Side-chain replacements in a minibinder against a glutaredoxin

The target is a glutaredoxin from Propionibacteriaceae.

Target sequence: MDMTHHPPTTAETNVSGLPGVTLLVTTGCQYCEDARSELSARSSRAELDLDIVSVGSAYGKALQAAHRPAMFPLVLIDGKRFSVGRLPRRKLDRALSKRAVR

Starting binder sequence: SKSKKLKREVKRLKRMFKALQKEFPDFMKEHFLDEENLEDMSDKDRLNYLSEAIEFVAKEAKKDPEMMKKYLKFLKKFKNQ

Computed backbone of the complex, before any changes:
């Protein structure tokens, strides 16, 4: 019996309806830094949840093997492949606005 | 001028990119190599994107003899335009 019960903070857990964005980056990659900057700004405005992953990390190596991106950065939204290369801002805006509809 | 030369090179690579989409539609779609990615790019960024995409197709074709055969046939056809 390990029932030192924490009251569930269900409302806080369920408030996270934001799109989960994964940004896979490599070293020496200007488009990766541009995307990091843009996505971080959107994350700070609560438009998405951002996870930045280096290709050198264990998880980054697994992502690279699974998706074999043609170029960096690779962006996933909710685990699904969204883009490679320079972040397509209009495409991203359209994807995020669809999720903002009630 | 430098601006005219850049625009001509972008147009040339875009023609090749479109021809690759026609020749390898499933491959290009699988790797998210589509024209939507060019939508709000400068000509410099378009040149870089198109160059990287075309290079990637060549690299992947080298890994698969059947794809390489089709790719070489495509190159002969494209160069005759």
């Amino acid at each position: 019996m390990d029932m030192t019960h924490h009251p569930p903070t269900t409302a806080e857990t369920n408030v996270s309806g934001l799109p989960g964005v994964t940004l896979l980056v490599t070293t020496g990659c200007q488009y990766c830094e541009d995307a990091r900057s843009e996505l971080s700004a959107r994350s700070s405005r609560a438009e998405l949840d951002l996870d930045i992953v280096s290709v050198g990390s264990a998880y980054g190596k697994a992502l690279q093997a699974a998706h074999r991106p043609a170029m960096f950065p690779l962006v996933l939204i909710d685990g699904k492949r969204f883009s490679v290369g320079r972040l397509p801002r209009r495409k991203l805006d359209r994807a995020l606005s669809k999720r903002a509809v009630r | 001028s430098k601006s005219k030369k850049l625009k001509r090179e972008v147009k040339r690579l875009k023609r090749m990119f479109k021809a690759l989409q026609k020749e390898f539609p499933d491959f290009m779609k699988e790797h998210f190599l589509d024209e939507e990615n060019l939508e709000d790019m400068s000509d410099k960024d378009r040149l870089n994107y198109l160059s990287e995409a075309i290079e990637f197709v060549a690299k992947e074709a080298k890994k698969d003899p059947e794809m390489m055969k089709k790719y070489l046939k495509f190159l002969k056809k494209f160069k005759n335009q």

All structures and outcomes here are computed predictions about the interface, and none has been measured.

Step 1 is Asp45Arg, in binder helix 4. Carrying it, the binder is predicted to bind worse than the template, meaning the best design so far, here the starting one. Asp45 hydrogen bonds to target Tyr31, forms a salt bridge with target Arg86, and rests against both. The variant has no reliable docking geometry, but putting one arginine beside another likely turns attraction into repulsion.

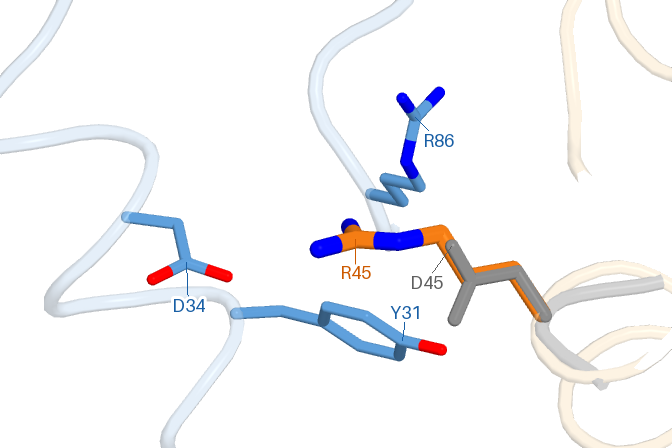
Asp45Arg overlaid on the template pose, with the old side chain gray, the new one orange, and target Tyr31, Asp34 and Arg86 blue. These views use one predicted model apiece and draw its polar contacts as dashes; a bond that most other predictions lack is treated as absent in the text.

Step 2, Asp45Lys, is probably looser than the template, going by the prediction. Lysine is slimmer than arginine but also positive, so it cannot replace the salt bridge to target Arg86. Again the binder's placement is uncertain, and Asp45 stays.

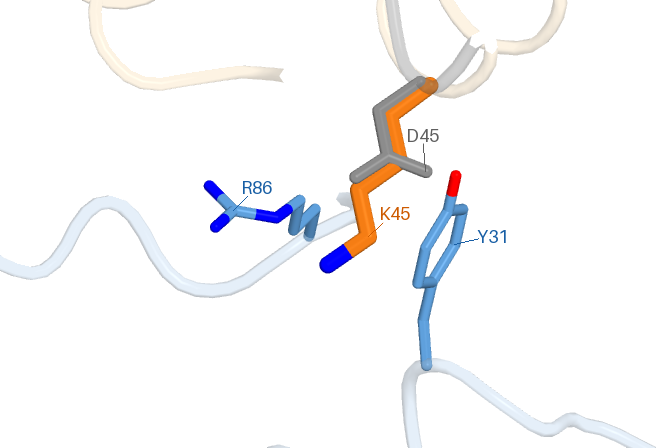
Asp45Lys overlaid on the template pose, beside target Tyr31 and Arg86.

In step 3, introduce Asn48Glu in helix 4 and you get no real shift in predicted binding. Asparagine only grazes target Tyr31, and glutamate does the same. The added charge seems to find no partner, so the template keeps Asn48.

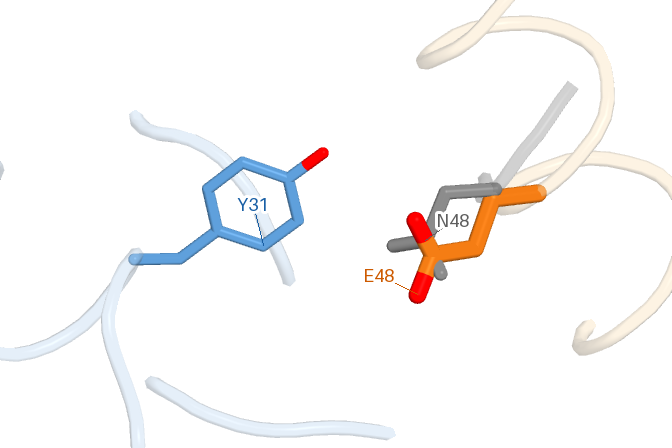
Asn48Glu next to target Tyr31.

Step 4 makes Asp45Tyr, which is expected to associate with the target less readily than the template. No dependable pose emerges. Tyrosine is neutral, so repulsion cannot explain every loss at this position. What the replacements share is added bulk and removal of the carboxylate that engages target Tyr31 and Arg86.

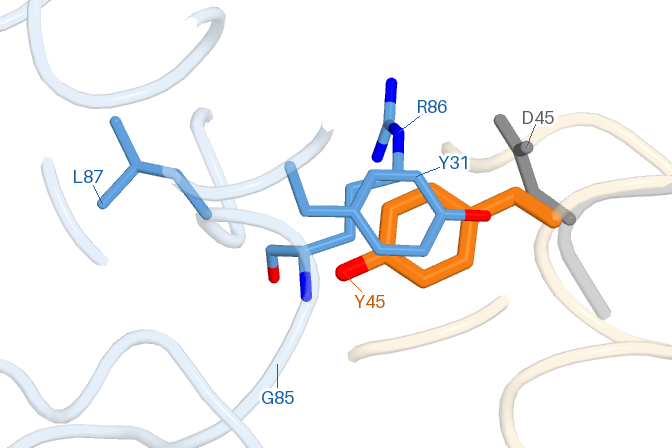
Asp45Tyr overlaid on the template pose, near target Tyr31, Gly85, Arg86 and Leu87.

The His31Asn variant of step 5 is predicted to bind less strongly than the template. Binder His31, in helix 2, lightly brushes target Arg68, Arg81 and Val84, while the variant cannot be placed with confidence. Such faint contacts do not explain the loss.

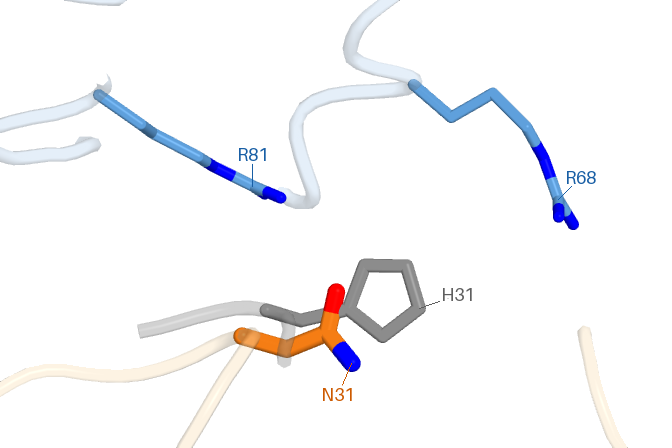
His31Asn overlaid on the template pose, near target Arg68 and Arg81.

Carrying Glu36Tyr in step 6, the binder is modelled as binding worse than the template. Glu36, in helix 3, lies against target Lys91 and makes a salt bridge with target Arg94. The variant's pose is unresolved, but a bulky neutral ring is plausibly a poor substitute for an acid beside this positive patch.

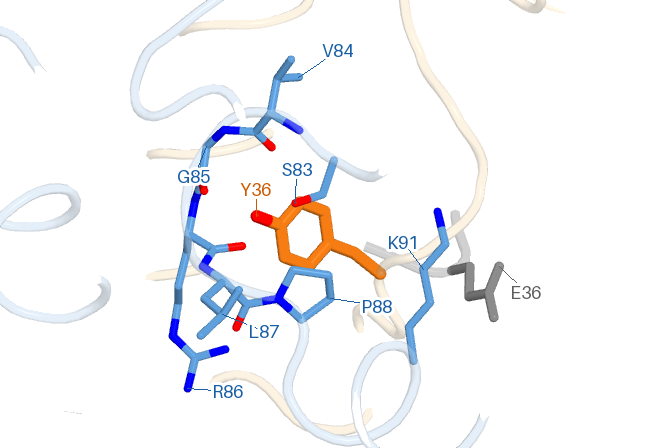
Glu36Tyr overlaid on the template pose, with target Ser83 through Pro88 and Lys91.

Step 7, Ala53Val in helix 4, is probably indistinguishable from the template in computed binding. Either side chain barely reaches target Met71. The extra hydrophobic bulk apparently buries little more of the target, and Ala53 is retained.

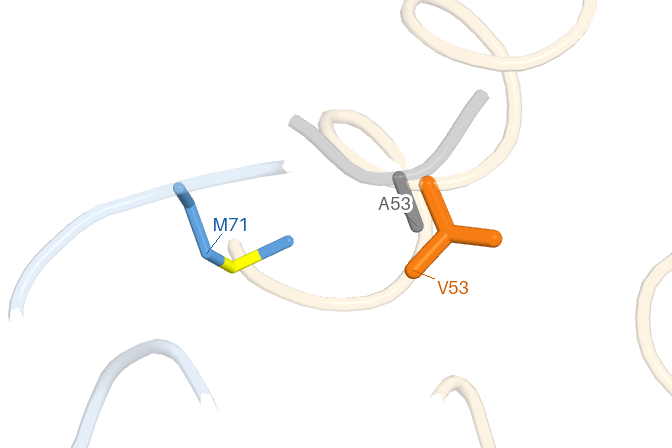
Ala53Val next to target Met71.

In step 8, introduce Asn37Asp in helix 3 and you get a large improvement in predicted binding. Asn37 only skims target Pro88 and Lys91, whereas Asp37 sits against Lys91 and forms a salt bridge with target Arg94. The side chains are nearly the same size, which points to charge as the cause.

Nearby contacts shift too. Binder Phe32 leaves target Arg81 and Phe82 for Ala70 and Met71, binder Leu33 gains target Pro88, and binder Glu36 loses its packing with target Lys91. This rearrangement may contribute to the gain. The Asn37Asp design becomes the template.

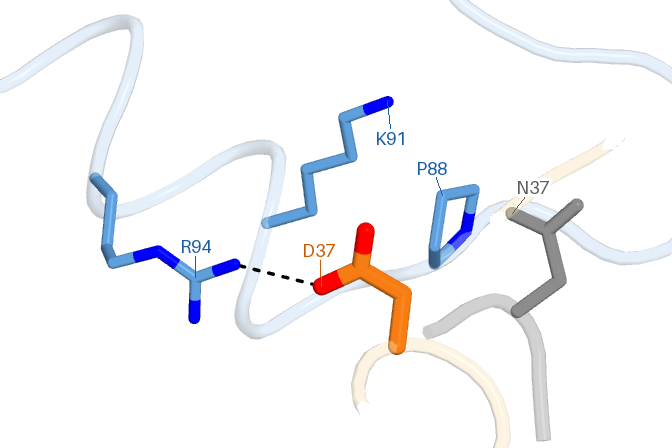
Asn37Asp with target Pro88, Lys91 and Arg94.

Step 9 makes His31Thr, expected to associate far less readily than the new template. Here binder His31 has glancing contacts with target His67, Arg68, Arg81 and Val84, and threonine leaves no trustworthy pose. Its branched side chain is a poor helix former, though that would not account for the earlier asparagine result as well as loss of the ring would.

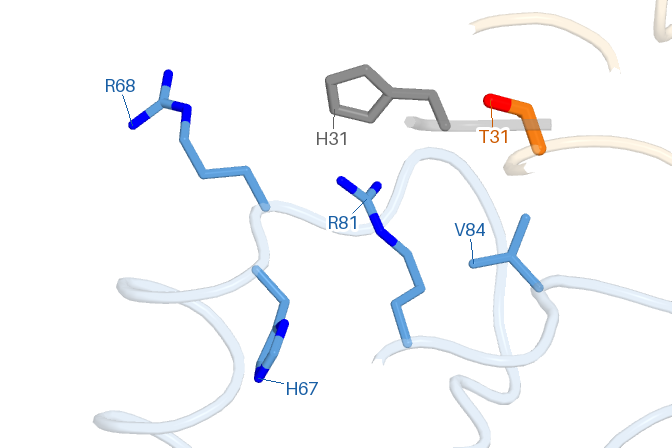
His31Thr among target His67, Arg68, Arg81 and Val84.

The His31Arg variant of step 10 is predicted to bind much less strongly than the template. Its position on the target is uncertain. A long positive side chain should sit badly near target Arg68 and Arg81, but neutral replacements also lose, so charge is at most part of the reason.

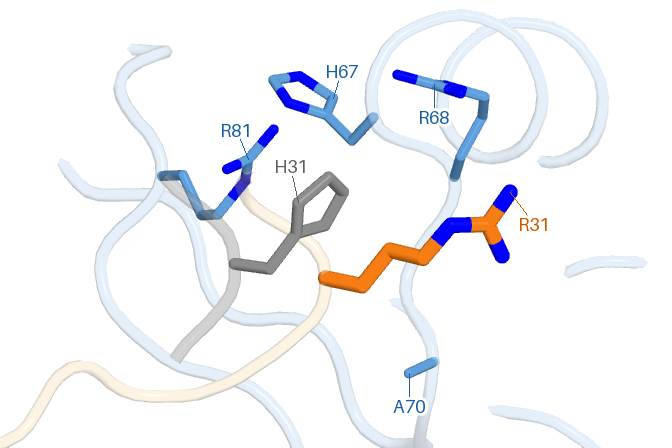
His31Arg among target His67, Arg68, Ala70 and Arg81.

Carrying Leu33Glu in step 11, the binder is computed to bind far worse than the template. Leu33, in the loop after helix 2, nestles against target Pro88 and Lys91, while glutamate contacts target Ser83 instead. Binder His31 gains a backbone hydrogen bond to target Arg81, but binder Phe32 loses target Met71. The proline ring and the lysine's hydrocarbon stem seem to need a nonpolar partner, despite the surrounding positive charge.

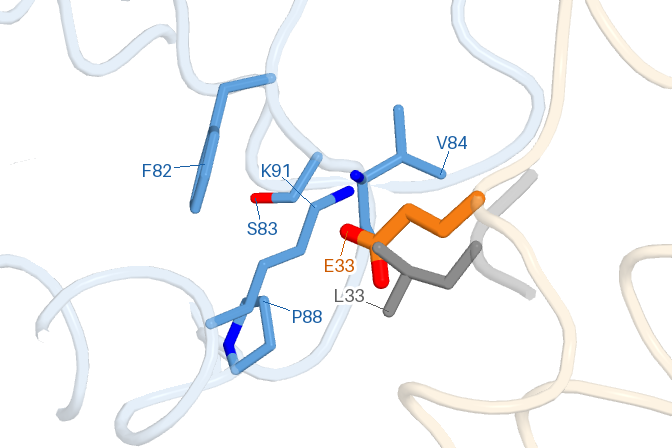
Leu33Glu with target Phe82, Ser83, Val84, Pro88 and Lys91.

Step 12, Asn48Met, comes out about level with the template in the prediction. Methionine, like asparagine, makes only marginal contact with target Tyr31. A flexible hydrophobic chain appears to add little here, and it is not kept.

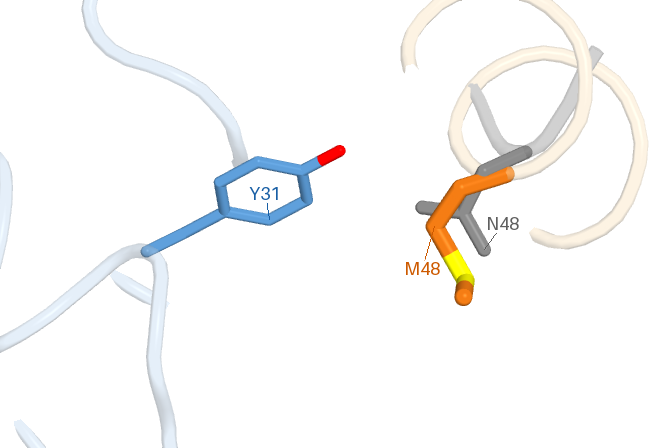
Asn48Met next to target Tyr31.

In step 13, introduce His31Trp and you get a steep decline in predicted binding. Histidine's light contacts with target His67, Arg68, Arg81 and Val84 give way to an ill-defined complex. Aromatic character alone seems insufficient, and the larger ring may simply not fit.

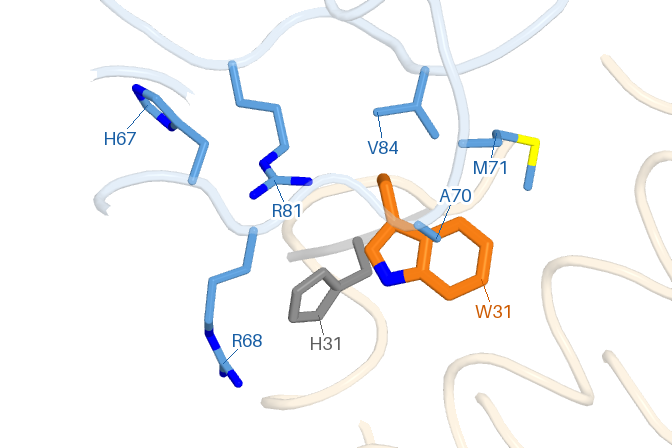
His31Trp overlaid on the template pose, near target His67, Arg68, Met71, Arg81 and Val84.

Step 14 makes Glu30Trp in helix 2, expected to associate far less readily than the template. Glu30 has a backbone hydrogen bond to target Arg81. Tryptophan lies against target Leu74, Arg81, Phe82, Ser83 and Val84 and pairs its backbone with that of Val84, but the binder now docks differently. These richer local contacts presumably fail to repay the loss of the original arrangement.

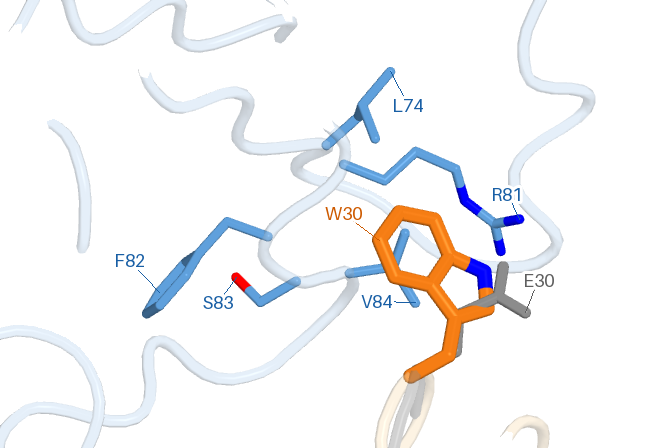
Glu30Trp, with the template overlaid on the variant's pose, near target Leu74 and Arg81 through Val84.

The Lys14Leu variant of step 15 is predicted to bind about as strongly as the template. This position in helix 1 has no persistent target contact with either side chain. The salt bridge from binder Glu36 to target Arg94, seen in the starting design, shows up here without a clear benefit. Lys14 stays.

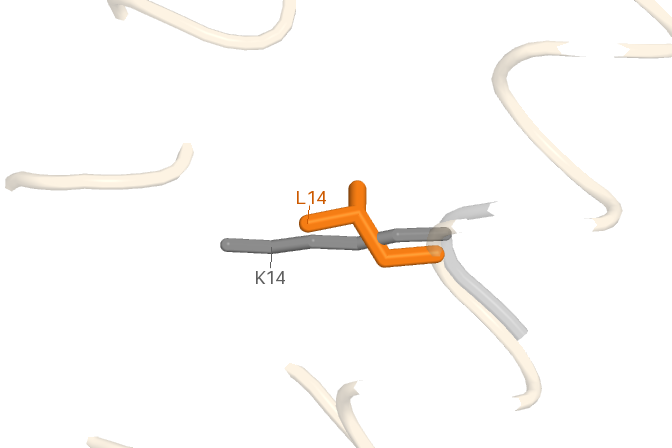
Lys14Leu, with no target residue close enough to draw.

Carrying Glu52Asp in step 16, the binder is modelled as binding far worse than the template. Glu52, in helix 4, leans on target Met71, and the variant has no convincing pose. The charge is unchanged, so the likely costs are aspartate's shorter reach and its weaker preference for helices.

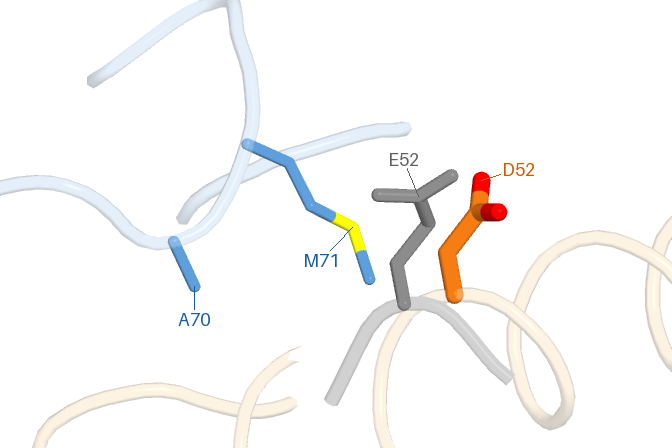
Glu52Asp with target Ala70 and Met71.

Step 17, Phe56Arg, is predicted to be much looser than the template. Phe56, a turn further along helix 4, covers target Ala70. With arginine the binder cannot be reliably positioned. The replacement probably both removes a hydrophobic contact and brings unwelcome positive charge near target Arg68.

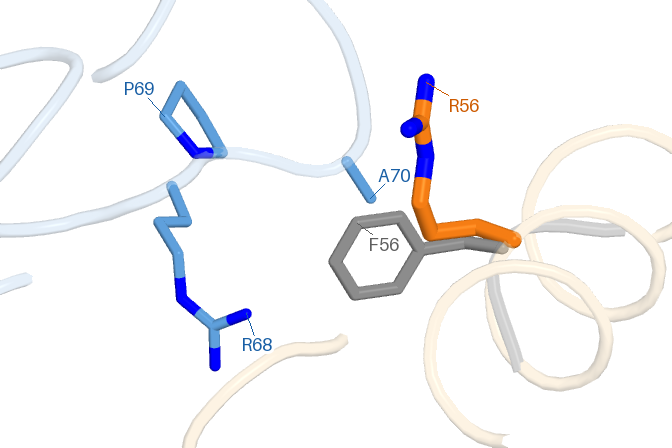
Phe56Arg overlaid on the template pose, beside target Arg68, Pro69 and Ala70.

In step 18, introduce His31Glu and you get a large drop in predicted binding. In place of histidine's faint contacts, glutamate presses against target Ser83 and Val84, with a hydrogen bond between its backbone and that of Val84. Binder Glu30 gains a backbone hydrogen bond to target Lys91, binder Phe32 meets target Val84, and binder Asp34 forms a salt bridge with target Arg94. However, binder Asp45 loses its packing against target Tyr31 and Arg86, which may outweigh those gains.

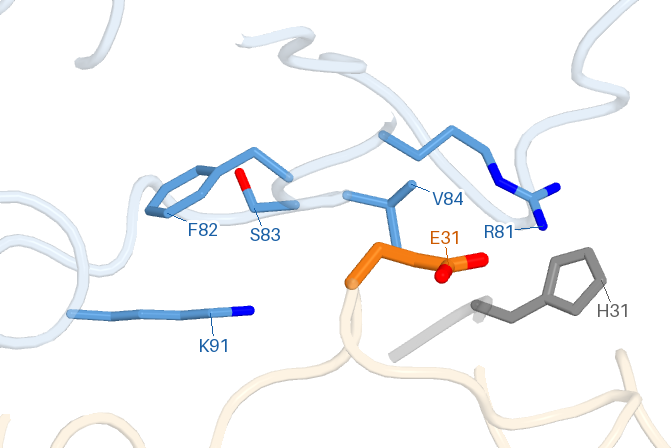
His31Glu, with the template overlaid on the variant's pose, near target Arg81 through Val84 and Lys91.

The Asn48Tyr variant of step 19 is predicted to bind more strongly than the template. Where asparagine hardly reaches target Tyr31, the new tyrosine packs against it. Glutamate and methionine made no real difference here, which suggests that a broad, rigid ring is what suits the target's aromatic side chain. This replacement is kept.

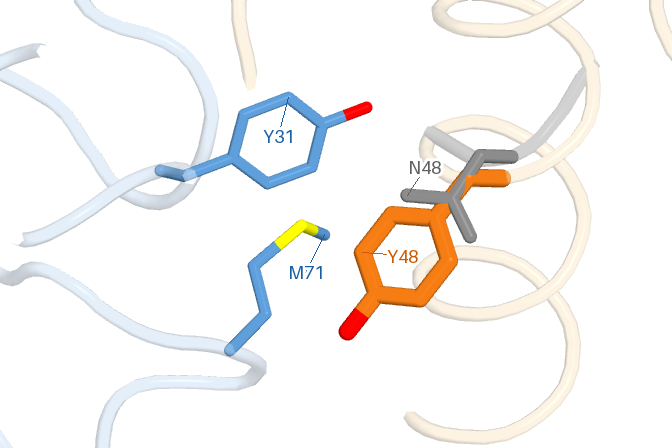
Asn48Tyr with target Tyr31 and Met71.

The best design in the series therefore combines Asn37Asp and Asn48Tyr. It is predicted to bind far better than the starting design, and its interface is modelled with confidence.

Final binder sequence: SKSKKLKREVKRLKRMFKALQKEFPDFMKEHFLDEEDLEDMSDKDRLYYLSEAIEFVAKEAKKDPEMMKKYLKFLKKFKNQ

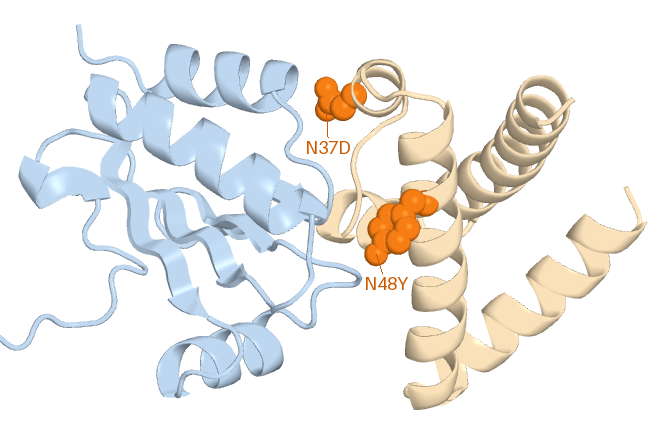
The whole final complex, with the target pale blue, the binder pale orange, and the Asn37Asp and Asn48Tyr side chains as orange spheres.

Against this target, the predictions favor acids placed where they can meet its basic residues. Binder Asp45 engages target Arg86 and Tyr31, and binder Asp37 engages target Lys91 and Arg94. Binder Asp40 and Glu60 also form salt bridges, with target Arg90 and Arg68 respectively, though neither position was varied.

They also favor nonpolar and aromatic packing between those charges. That means leucine at binder position 33 against target Pro88, phenylalanine at 56 over target Ala70, and tyrosine at 48 against target Tyr31. Target Met71 is met by the full length of binder Glu52, along with the untested binder residues Phe32 and Tyr49. Histidine is preferred over every alternative tried at binder position 31, and in the final model it hydrogen bonds to and packs against target Arg81.

The changes to avoid, on these predictions, are positive charge at binder positions 45 and 56, an acid at 33, a shorter side chain at 52, and bulky rings in place of the acids at 30, 36 and 45. Extra local contacts are not favored when they come with a different pose or the loss of packing at binder Asp45.